Biochemist: The target is a pyridoxamine 5'-phosphate oxidase family protein from Rhodospirillales: MAFSQQIKDLIFNAHKDHCVCMLATVGDDGPNISPKGSVIIYDDEHLAYWERSKKAALKNVQNDNRVVVMYSNKALAEGGGLDLPGGIIRFYGTAEIHERGEFRDKVRTMLQEREIDHEGAEEGFAVLIKLDRAVDMRGKPVN

The starting antibody Fv, with each chain numbered sequentially, is: VH: QVQLQESGPGLVKPSQTLSLTCSFSGFSSTTGPYWWGWIRQPSGKGLEWLAYIAFNGITYYNPSLKSRLTISKDTSKNQVSLKITSVTAADTAVYFCARMTPISFDYWGQGTLVTVSS VL: DIQMTQSTSSLSASVGDRVTITCRASQRIYNHLAWYQQKPGKAVKLLIYYANKLQSGVPSRFSGSGSGTDYTLTISSLQQEDFATYFCQQHYTAPLTFGQGTKLEIK

Backbone model:
């Protein structure tokens, strides 16, 4: 199954829509959650995001690569043409860090202009998330 | 439906600049990231990738032609352009534009023939 | 640069035949391999992406396989409309490169 274009667009525009995706990571010092404004559906089996801050989320992923990404959009929870209960998607997967190489270069071409204009963006890493599943609030696959 | 159409001069003299335009439709400004590429094919020969441009303006060029190539976009007109300077007979080919994903060129135009001849 | 090699430039077959076309990369491309169909006077058509995934609208008789450096396009039962030229292409690293093409002709 593949993600619909509507879902791809929702994730691509999450930051602009004030629905920034949240990244949950597992660490020795406990869990971490952080907003990631660059989350995108990279292909049918992967998310990607750009890691420029290199703080707790990066350290956690380097040690334990299990992650969850959540998208939440209240406007969609109130109904409409999308069959997305609660306006929520959870993406479960494992992270892979690309400090250099073609995957990094491709993810860089996917960034919104404000992300590439950020200080430190040129030194950032691409993080690919191989998806185990992507589900709505009821646990039903969205892909 | 994504649709692409190339336009070009048909005939160009040696040493001149070849200018190509790709017009595209079938997506909205809120659609996810998109890239556009140029590929050419000399008569009876294989395909050669020339360049691509991402929606955020990042460009990549085939190194064998890099000094002669310029790719640009005009999002207000839904157009991508390619210029090739100092053309020779070796630049005679059918030129294709194509939409690009991270892993393929998923939609192609019909192609436009450009002949470089005195 | 990654060279893509299609060792067979031309292949003759009959309607109903099972056809395989091979493609070899000069280095690993991590399944970033696409197959295209080209017919004279028509836009090039994507058939297979990511080595084995079928593009929407492409008949299920087309399939892709392979990994590492060796990839195969298979047409399980050849139809009249399948006589065309087939290209493989790596999308792993720039410069993006194509195989030389394999022309599939009526026997």
């Amino acid at each position: 199954m593949a993600f619909s274009q509507q879902i791809k667009d929702l994730i691509f525009n999450a930051h602009k829509d004030h629905c920034v995706c949240m990244l949950a990571t597992v660490g020795d010092d406990g869990p971490n959650i952080s907003p990631k404004g660059s989350v995108i559906i990279y292909d049918d089996e992967h998310l990607a995001y750009w890691e420029r801050s290199k703080k707790a989320a990066l350290k956690n992923v380097q040690n334990d690569n299990r992650v969850v990404v959540m998208y939440s959009n209240k406007a969609l929870a109130e109904g409409g043409g999308l069959d997305l209960p609660g306006g929520i998607i959870r993406f479960y997967g494992t992270a892979e860090i690309h400090e250099r190489g073609e995957f990094r270069d491709k993810v860089r071409t996917m960034l919104q202009e404000r992300e590439i204009d950020h200080e430190g963006a040129e030194e950032g890493f691409a993080v690919l998330i191989k998806l185990d599943r992507a589900v709505d609030m009821r646990g039903k696959p969205v892909n | 439906q994504v649709q692409l159409q190339e336009s070009g001069p048909g005939l160009v003299k040696p040493s001149q600049t070849l200018s190509l335009t790709c017009s595209f439709s079938g997506f909205s400004s809120t659609t996810g990231p998109y890239w556009w590429g140029w590929i050419r094919q000399p008569s009876g020969k294989g395909l050669e990738w020339l360049a691509y441009i991402a929606f955020n303006g990042i460009t990549y060029y085939n190194p064998s032609l890099k000094s002669r190539l310029t790719i640009s976009k005009d999002t207000s007109k839904n157009q991508v352009s390619l210029k090739i300077t100092s053309v020779t007979a070796a630049d005679t080919a059918v030129y294709f534009c194509a939409r690009m994903t991270p892993i393929s060129f998923d939609y192609w135009g019909q192609g436009t023939l450009v002949t470089v001849s005195s | 640069d990654i060279q893509m090699t299609q060792s067979t430039s031309s292949l003759s077959a009959s309607v109903g035949d099972r056809v395989t076309i091979t493609c070899r990369a000069s280095q690993r491309i991590y399944n970033h391999l696409a197959w295209y169909q080209q017919k004279p006077g028509k836009a090039v058509k994507l058939l297979i992406y990511y080595a084995n995934k079928l593009q929407s609208g492409v008949p299920s008789r087309f399939s892709g396989s392979g990994s590492g450096t060796d990839y195969t396009l298979t047409i399980s039962s050849l139809q009249q409309e399948d006589f065309a030229t087939y290209f493989c292409q790596q999308h792993y690293t720039a410069p993006l490169t194509f195989g030389q093409g394999t022309k599939l002709e009526i026997k």

Structural biologist: All structures and binding outcomes here are computed predictions, with no experiments behind them.

Biochemist: The first trial combines heavy-chain F55Y and M100E with light-chain P95T. F55 rests against target F12, M110, L111 and Q112, while the other two make no steady contact. Is the variant predicted to bind less well than the starting design?

Structural biologist: Yes, far less well. No reliable pose emerges, and the three mutations share the suspicion. The starting design remains the baseline.

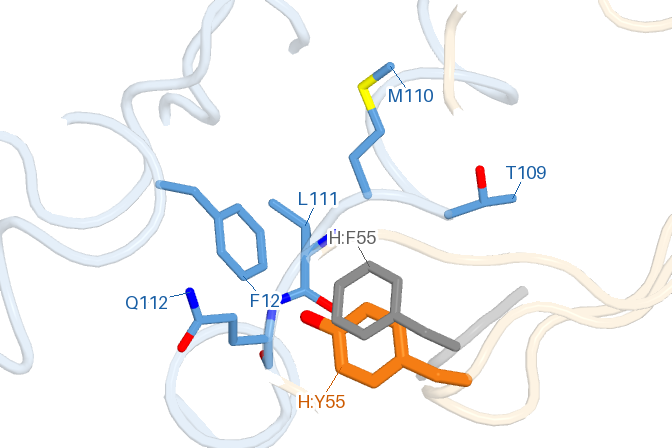
Heavy-chain F55Y beside target F12, T109, M110, L111 and Q112, with the old side chain gray, the new one orange and target residues blue. In every panel, a dashed line is a polar contact in that particular model; the description keeps to bonds found in a majority of the models.

Biochemist: Heavy-chain I58V shortens a CDR-H2 residue lying against target R108 and T109. How does its predicted binding stack up against the baseline?

Structural biologist: Far behind, with no dependable pose. The missing methyl group may matter for packing in this setting, but the contacts don't explain so large a drop.

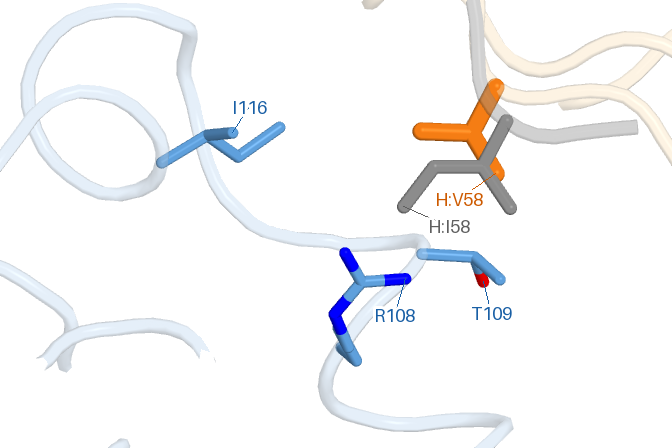
Heavy-chain I58V with target R108, T109 and I116.

Biochemist: Heavy-chain I103W enlarges a CDR-H3 residue with no consistent target contact. Is it expected to bind worse?

Structural biologist: Yes, worse. The tryptophan meets target Y42, D43 and F103 and hydrogen-bonds to D43, but heavy-chain G32 loses its backbone hydrogen bond to target D9. In this background, accommodating the ring may disturb the fit elsewhere.

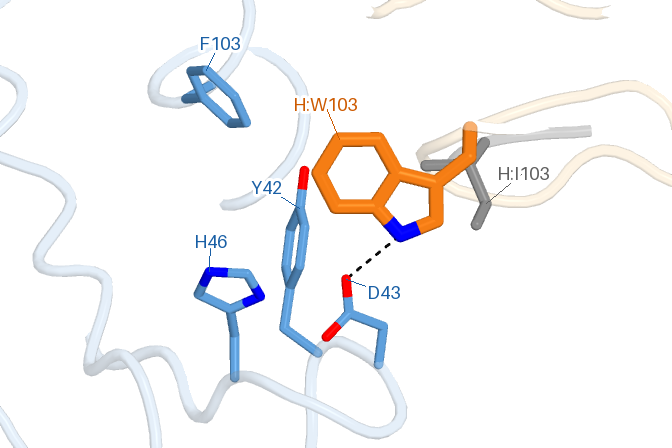
Heavy-chain I103W with target Y42, D43, H46 and F103.

Biochemist: Heavy-chain W35, in CDR-H1, sits against target T109 and M110 and hydrogen-bonds to T109. Is W35F likely to make the antibody stickier?

Structural biologist: No, it is predicted to be much less sticky, and its placement is uncertain. Phenylalanine is smaller and lacks tryptophan's ring NH, so both packing and hydrogen bonding probably suffer.

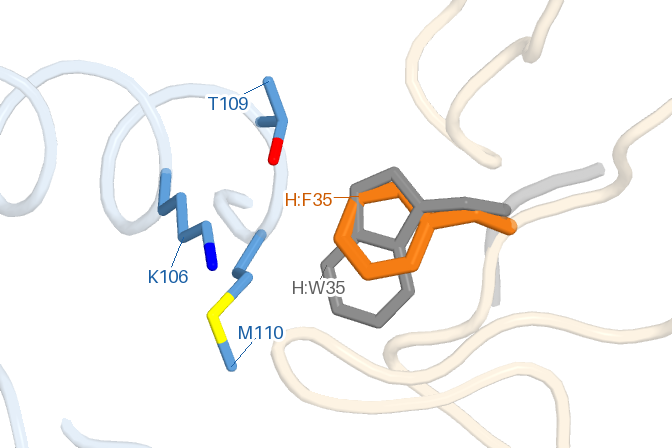
Heavy-chain W35F with target K106, T109 and M110.

Biochemist: Heavy-chain F55Y alone adds a hydroxyl to the CDR-H2 ring touching target F12, M110, L111 and Q112. Could that boost binding?

Structural biologist: No, predicted binding falls. There is no trustworthy pose to inspect, but this largely nonpolar patch may not repay the cost of stripping water from a hydroxyl.

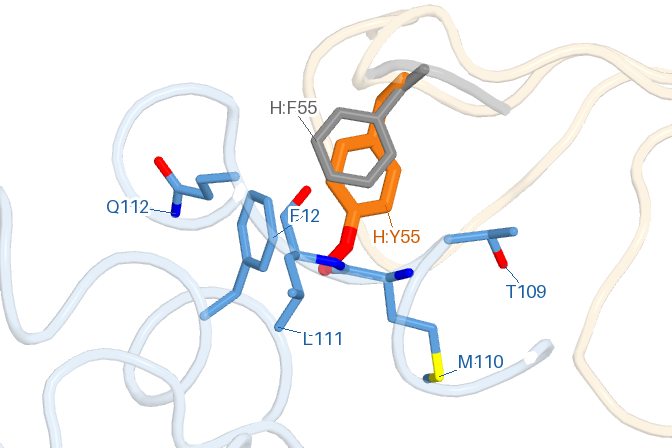
Heavy-chain F55Y with target F12, T109, M110, L111 and Q112.

Biochemist: Light-chain H91, in CDR-L3, makes a backbone hydrogen bond to target K106. Does H91D send predicted binding up, down or leave it flat?

Structural biologist: Up, so H91D joins the baseline. The aspartate only grazes K106. Light-chain K53 gains a salt bridge to target D44, while light-chain H32 leaves target F103. A negative charge near the lysine plausibly helps, though the benefit could be indirect.

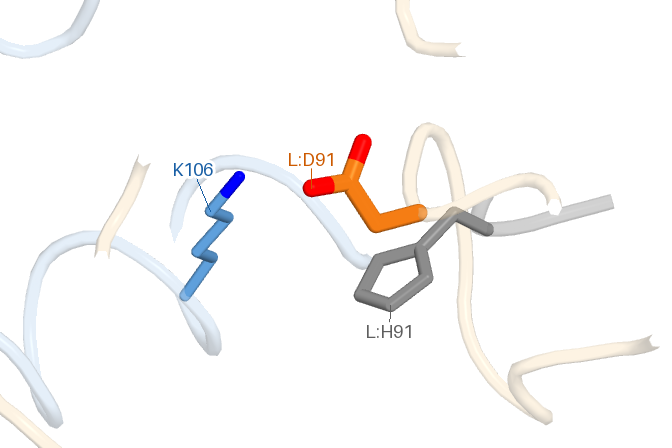
Light-chain H91D with target K106.

Biochemist: The next trial joins heavy-chain W35F and F55Y with light-chain T93I. The two rings cover the patch around target F12, T109 and M110, and T93 touches target E102. Is this predicted to bind less well than the new baseline?

Structural biologist: Yes, far less well, without a reliable pose. Both heavy-chain mutations hurt separately, so this says little about T93I.

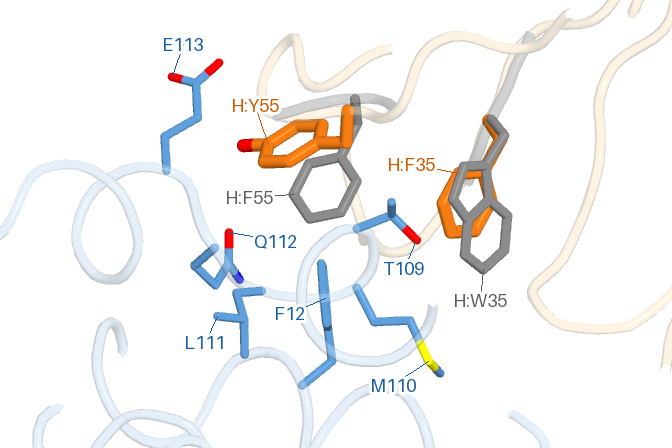
Heavy-chain F55Y and W35F, overlaid on the earlier design's pose, with target F12, T109, M110, L111, Q112 and E113.

Biochemist: Heavy-chain I58 now contacts target R108, T109 and I116. How does I58V compare with this baseline?

Structural biologist: Far behind in predicted binding, again with no settled pose. Light-chain H91D apparently isn't enough to make the shorter side chain acceptable.

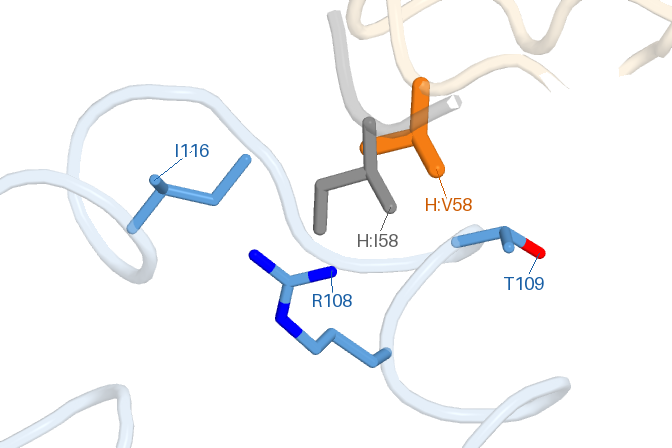
Heavy-chain I58V with target R108, T109 and I116.

Biochemist: Heavy-chain W35 still hydrogen-bonds to target T109 and lies against T109 and M110. Is W35F alone going to bind worse than this baseline?

Structural biologist: Yes, the prediction is worse. Phenylalanine still touches T109, but the hydrogen bond and the M110 contact disappear. That suggests tryptophan's size and its donor group both contribute.

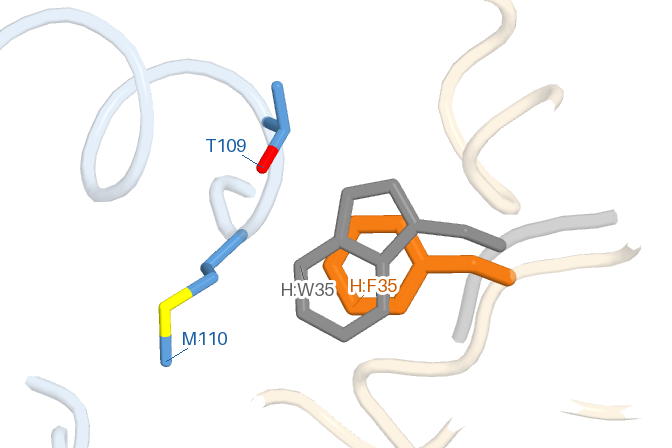
Heavy-chain W35F with target T109 and M110.

Biochemist: Heavy-chain N56, in CDR-H2, hydrogen-bonds to the backbone of target R108 and L111 and touches T109 and I116. Is N56K likely to tighten the grip?

Structural biologist: No, the predicted grip is much weaker, and the pose is unresolved. Asparagine's compact amide seems suited to those backbone groups, in a geometry that a long, charged lysine would struggle to copy.

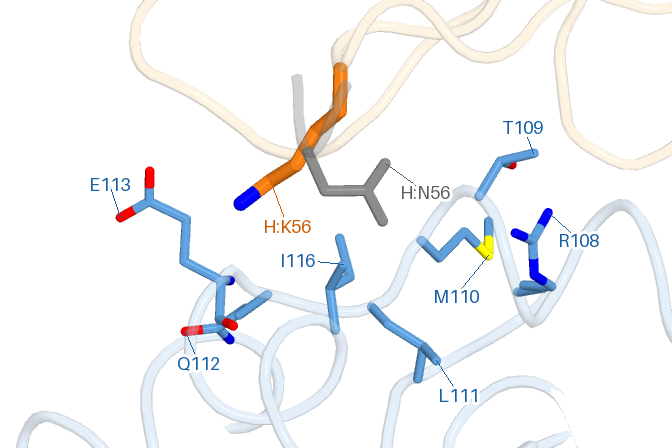
Heavy-chain N56K with target R108 through E113 and I116.

Biochemist: Heavy-chain G32, in CDR-H1, only brushes target D9 and F12. Could G32R strengthen binding?

Structural biologist: No, modelled binding weakens. Arginine reaches target Q5 and forms a salt bridge with D9, and heavy-chain Y60 and light-chain Y50 gain contacts too. However, heavy-chain P33 loses target M110, and the backbone hydrogen bond to target N13 moves from heavy-chain T30 to T31. The loop may shift at a cost the salt bridge cannot cover.

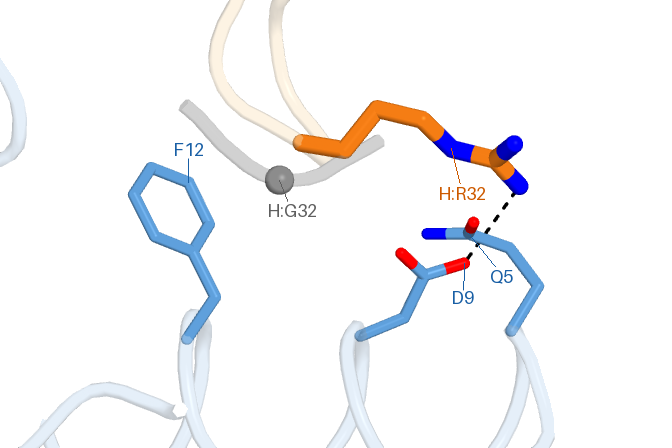
Heavy-chain G32R with target Q5, D9 and F12.

Biochemist: Light-chain A94, in CDR-L3, makes a backbone hydrogen bond to target E102. With A94G, is predicted binding up, down or flat?

Structural biologist: Sharply down, with no dependable pose. Glycine could make the same bond, so the cause may be a floppier loop or the missing methyl group.

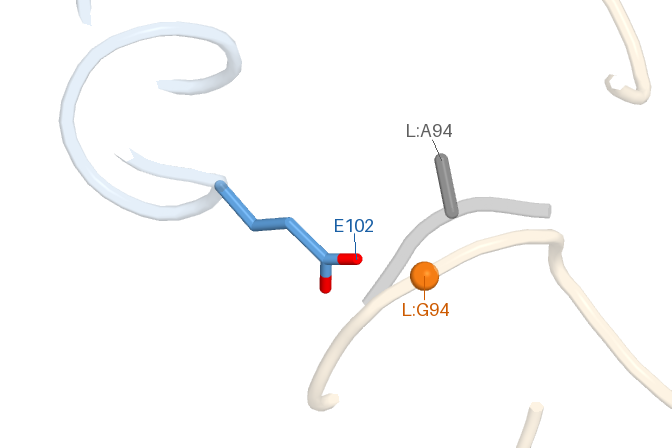
Light-chain A94G with target E102.

Biochemist: Heavy-chain S29T, G32F and P33S come together in CDR-H1. S29 has no steady contact, G32 skims target D9 and F12, and P33 rests on target F12 and M110. Is this variant expected to bind less well?

Structural biologist: Yes, far less well, and it cannot be placed reliably. Replacing both glycine and proline could reshape the loop, but no single mutation can be blamed.

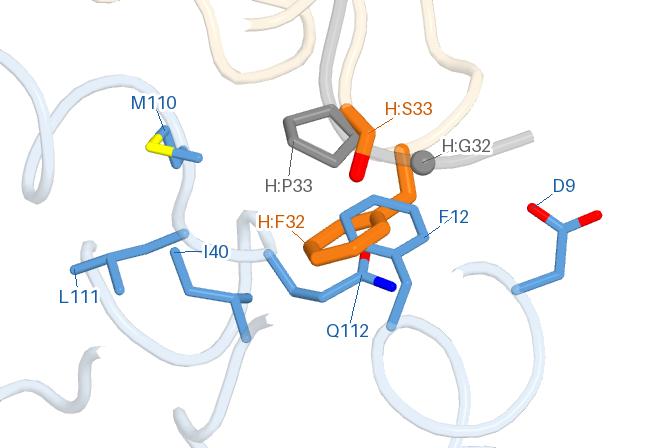
Heavy-chain G32F and P33S, overlaid on the earlier design's pose, with target D9, F12, I40, M110, L111 and Q112.

Biochemist: Heavy-chain Y60, in CDR-H2, has only a glancing contact with target D105. Where does Y60L stand against the baseline?

Structural biologist: Ahead in predicted binding, so it is carried forward with light-chain H91D. Leucine makes no steady target contact, and heavy-chain T30 loses its backbone hydrogen bond to target N13. The contacts don't explain the gain.

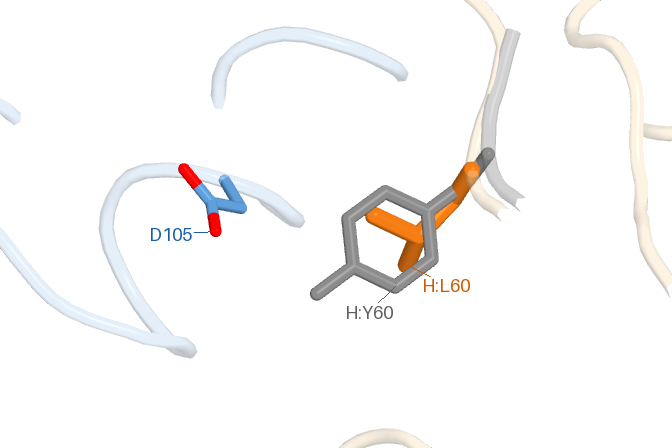
Heavy-chain Y60L with target D105.

Biochemist: The next trial combines heavy-chain I58V and I103W with light-chain P95T. I58 lies against target R108, T109 and I116, while I103 and P95 have no steady contact. Is this going to bind worse?

Structural biologist: No, it is predicted to bind far better, and all three mutations are kept. Heavy-chain V58 retains the same partners. Heavy-chain W103 meets target K8 and D43 and hydrogen-bonds to the backbone of Y42. Light-chain T95 bonds to target E102 through both backbone and side chain, using donors that proline lacks.

Elsewhere, heavy-chain L60 reaches target T109 and light-chain Y30 reaches target E45. Against that, light-chain K53 loses its salt bridge to target D44, and light-chain D1 brings a like charge near target E102. The new bonds may stabilize a slightly different fit, but no mutation can take sole credit. I58V and I103W each hurt alone on earlier baselines, so context seems to matter.

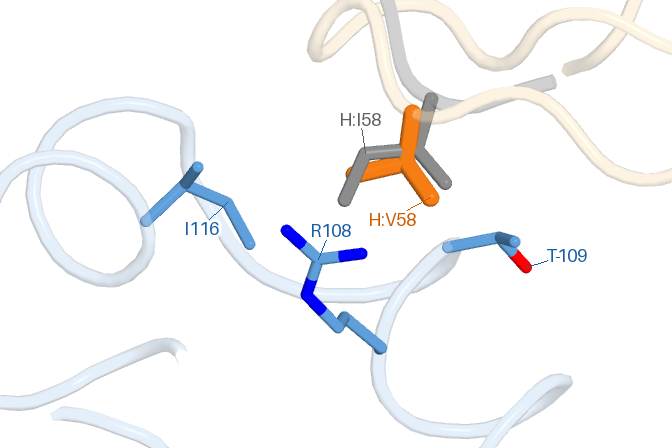
Heavy-chain I58V with target R108, T109 and I116.

Biochemist: Which design is best overall?

Structural biologist: The one with heavy-chain I58V, Y60L and I103W and light-chain H91D and P95T. Its interface is confidently modelled, and it is predicted to bind far better than the start: VH: QVQLQESGPGLVKPSQTLSLTCSFSGFSSTTGPYWWGWIRQPSGKGLEWLAYIAFNGVTLYNPSLKSRLTISKDTSKNQVSLKITSVTAADTAVYFCARMTPWSFDYWGQGTLVTVSS VL: DIQMTQSTSSLSASVGDRVTITCRASQRIYNHLAWYQQKPGKAVKLLIYYANKLQSGVPSRFSGSGSGTDYTLTISSLQQEDFATYFCQQDYTATLTFGQGTKLEIK

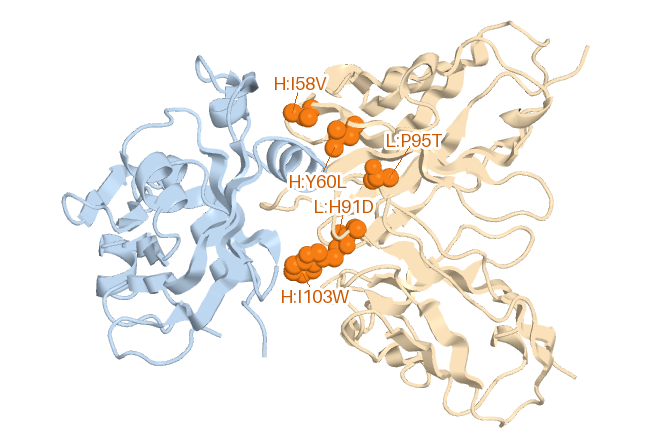
The final complex, with the target pale blue, the antibody pale orange and side chains that differ from the start as orange spheres.

Biochemist: What does this target want from a binder?

Structural biologist: The predictions favor a close heavy-chain fit around target F12 and R108 through I116. That means tryptophan at 35 to cover target M110 and bond to T109, phenylalanine at 55 for the nonpolar patch, and asparagine at 56 to bond to the target backbone. Heavy-chain P33 and aliphatic residues at 58 and 60 complete that surface.

On the light chain, they favor aspartate at 91, which forms a salt bridge with target K106 in the final model, and T93, A94 and T95 offering hydrogen bonds to target E102. Light-chain Y30, H32, Y50 and Y92, with heavy-chain W103, cover target Y42 through H46. Heavy-chain V58 and W103 and light-chain T95 are supported only as a set.

The predictions argue against phenylalanine at heavy-chain 35, tyrosine at 55, lysine at 56, arginine at 32, and glycine at light-chain 94. They favor judging a mutation by the whole interface, since a new contact in one place can cost a better one elsewhere.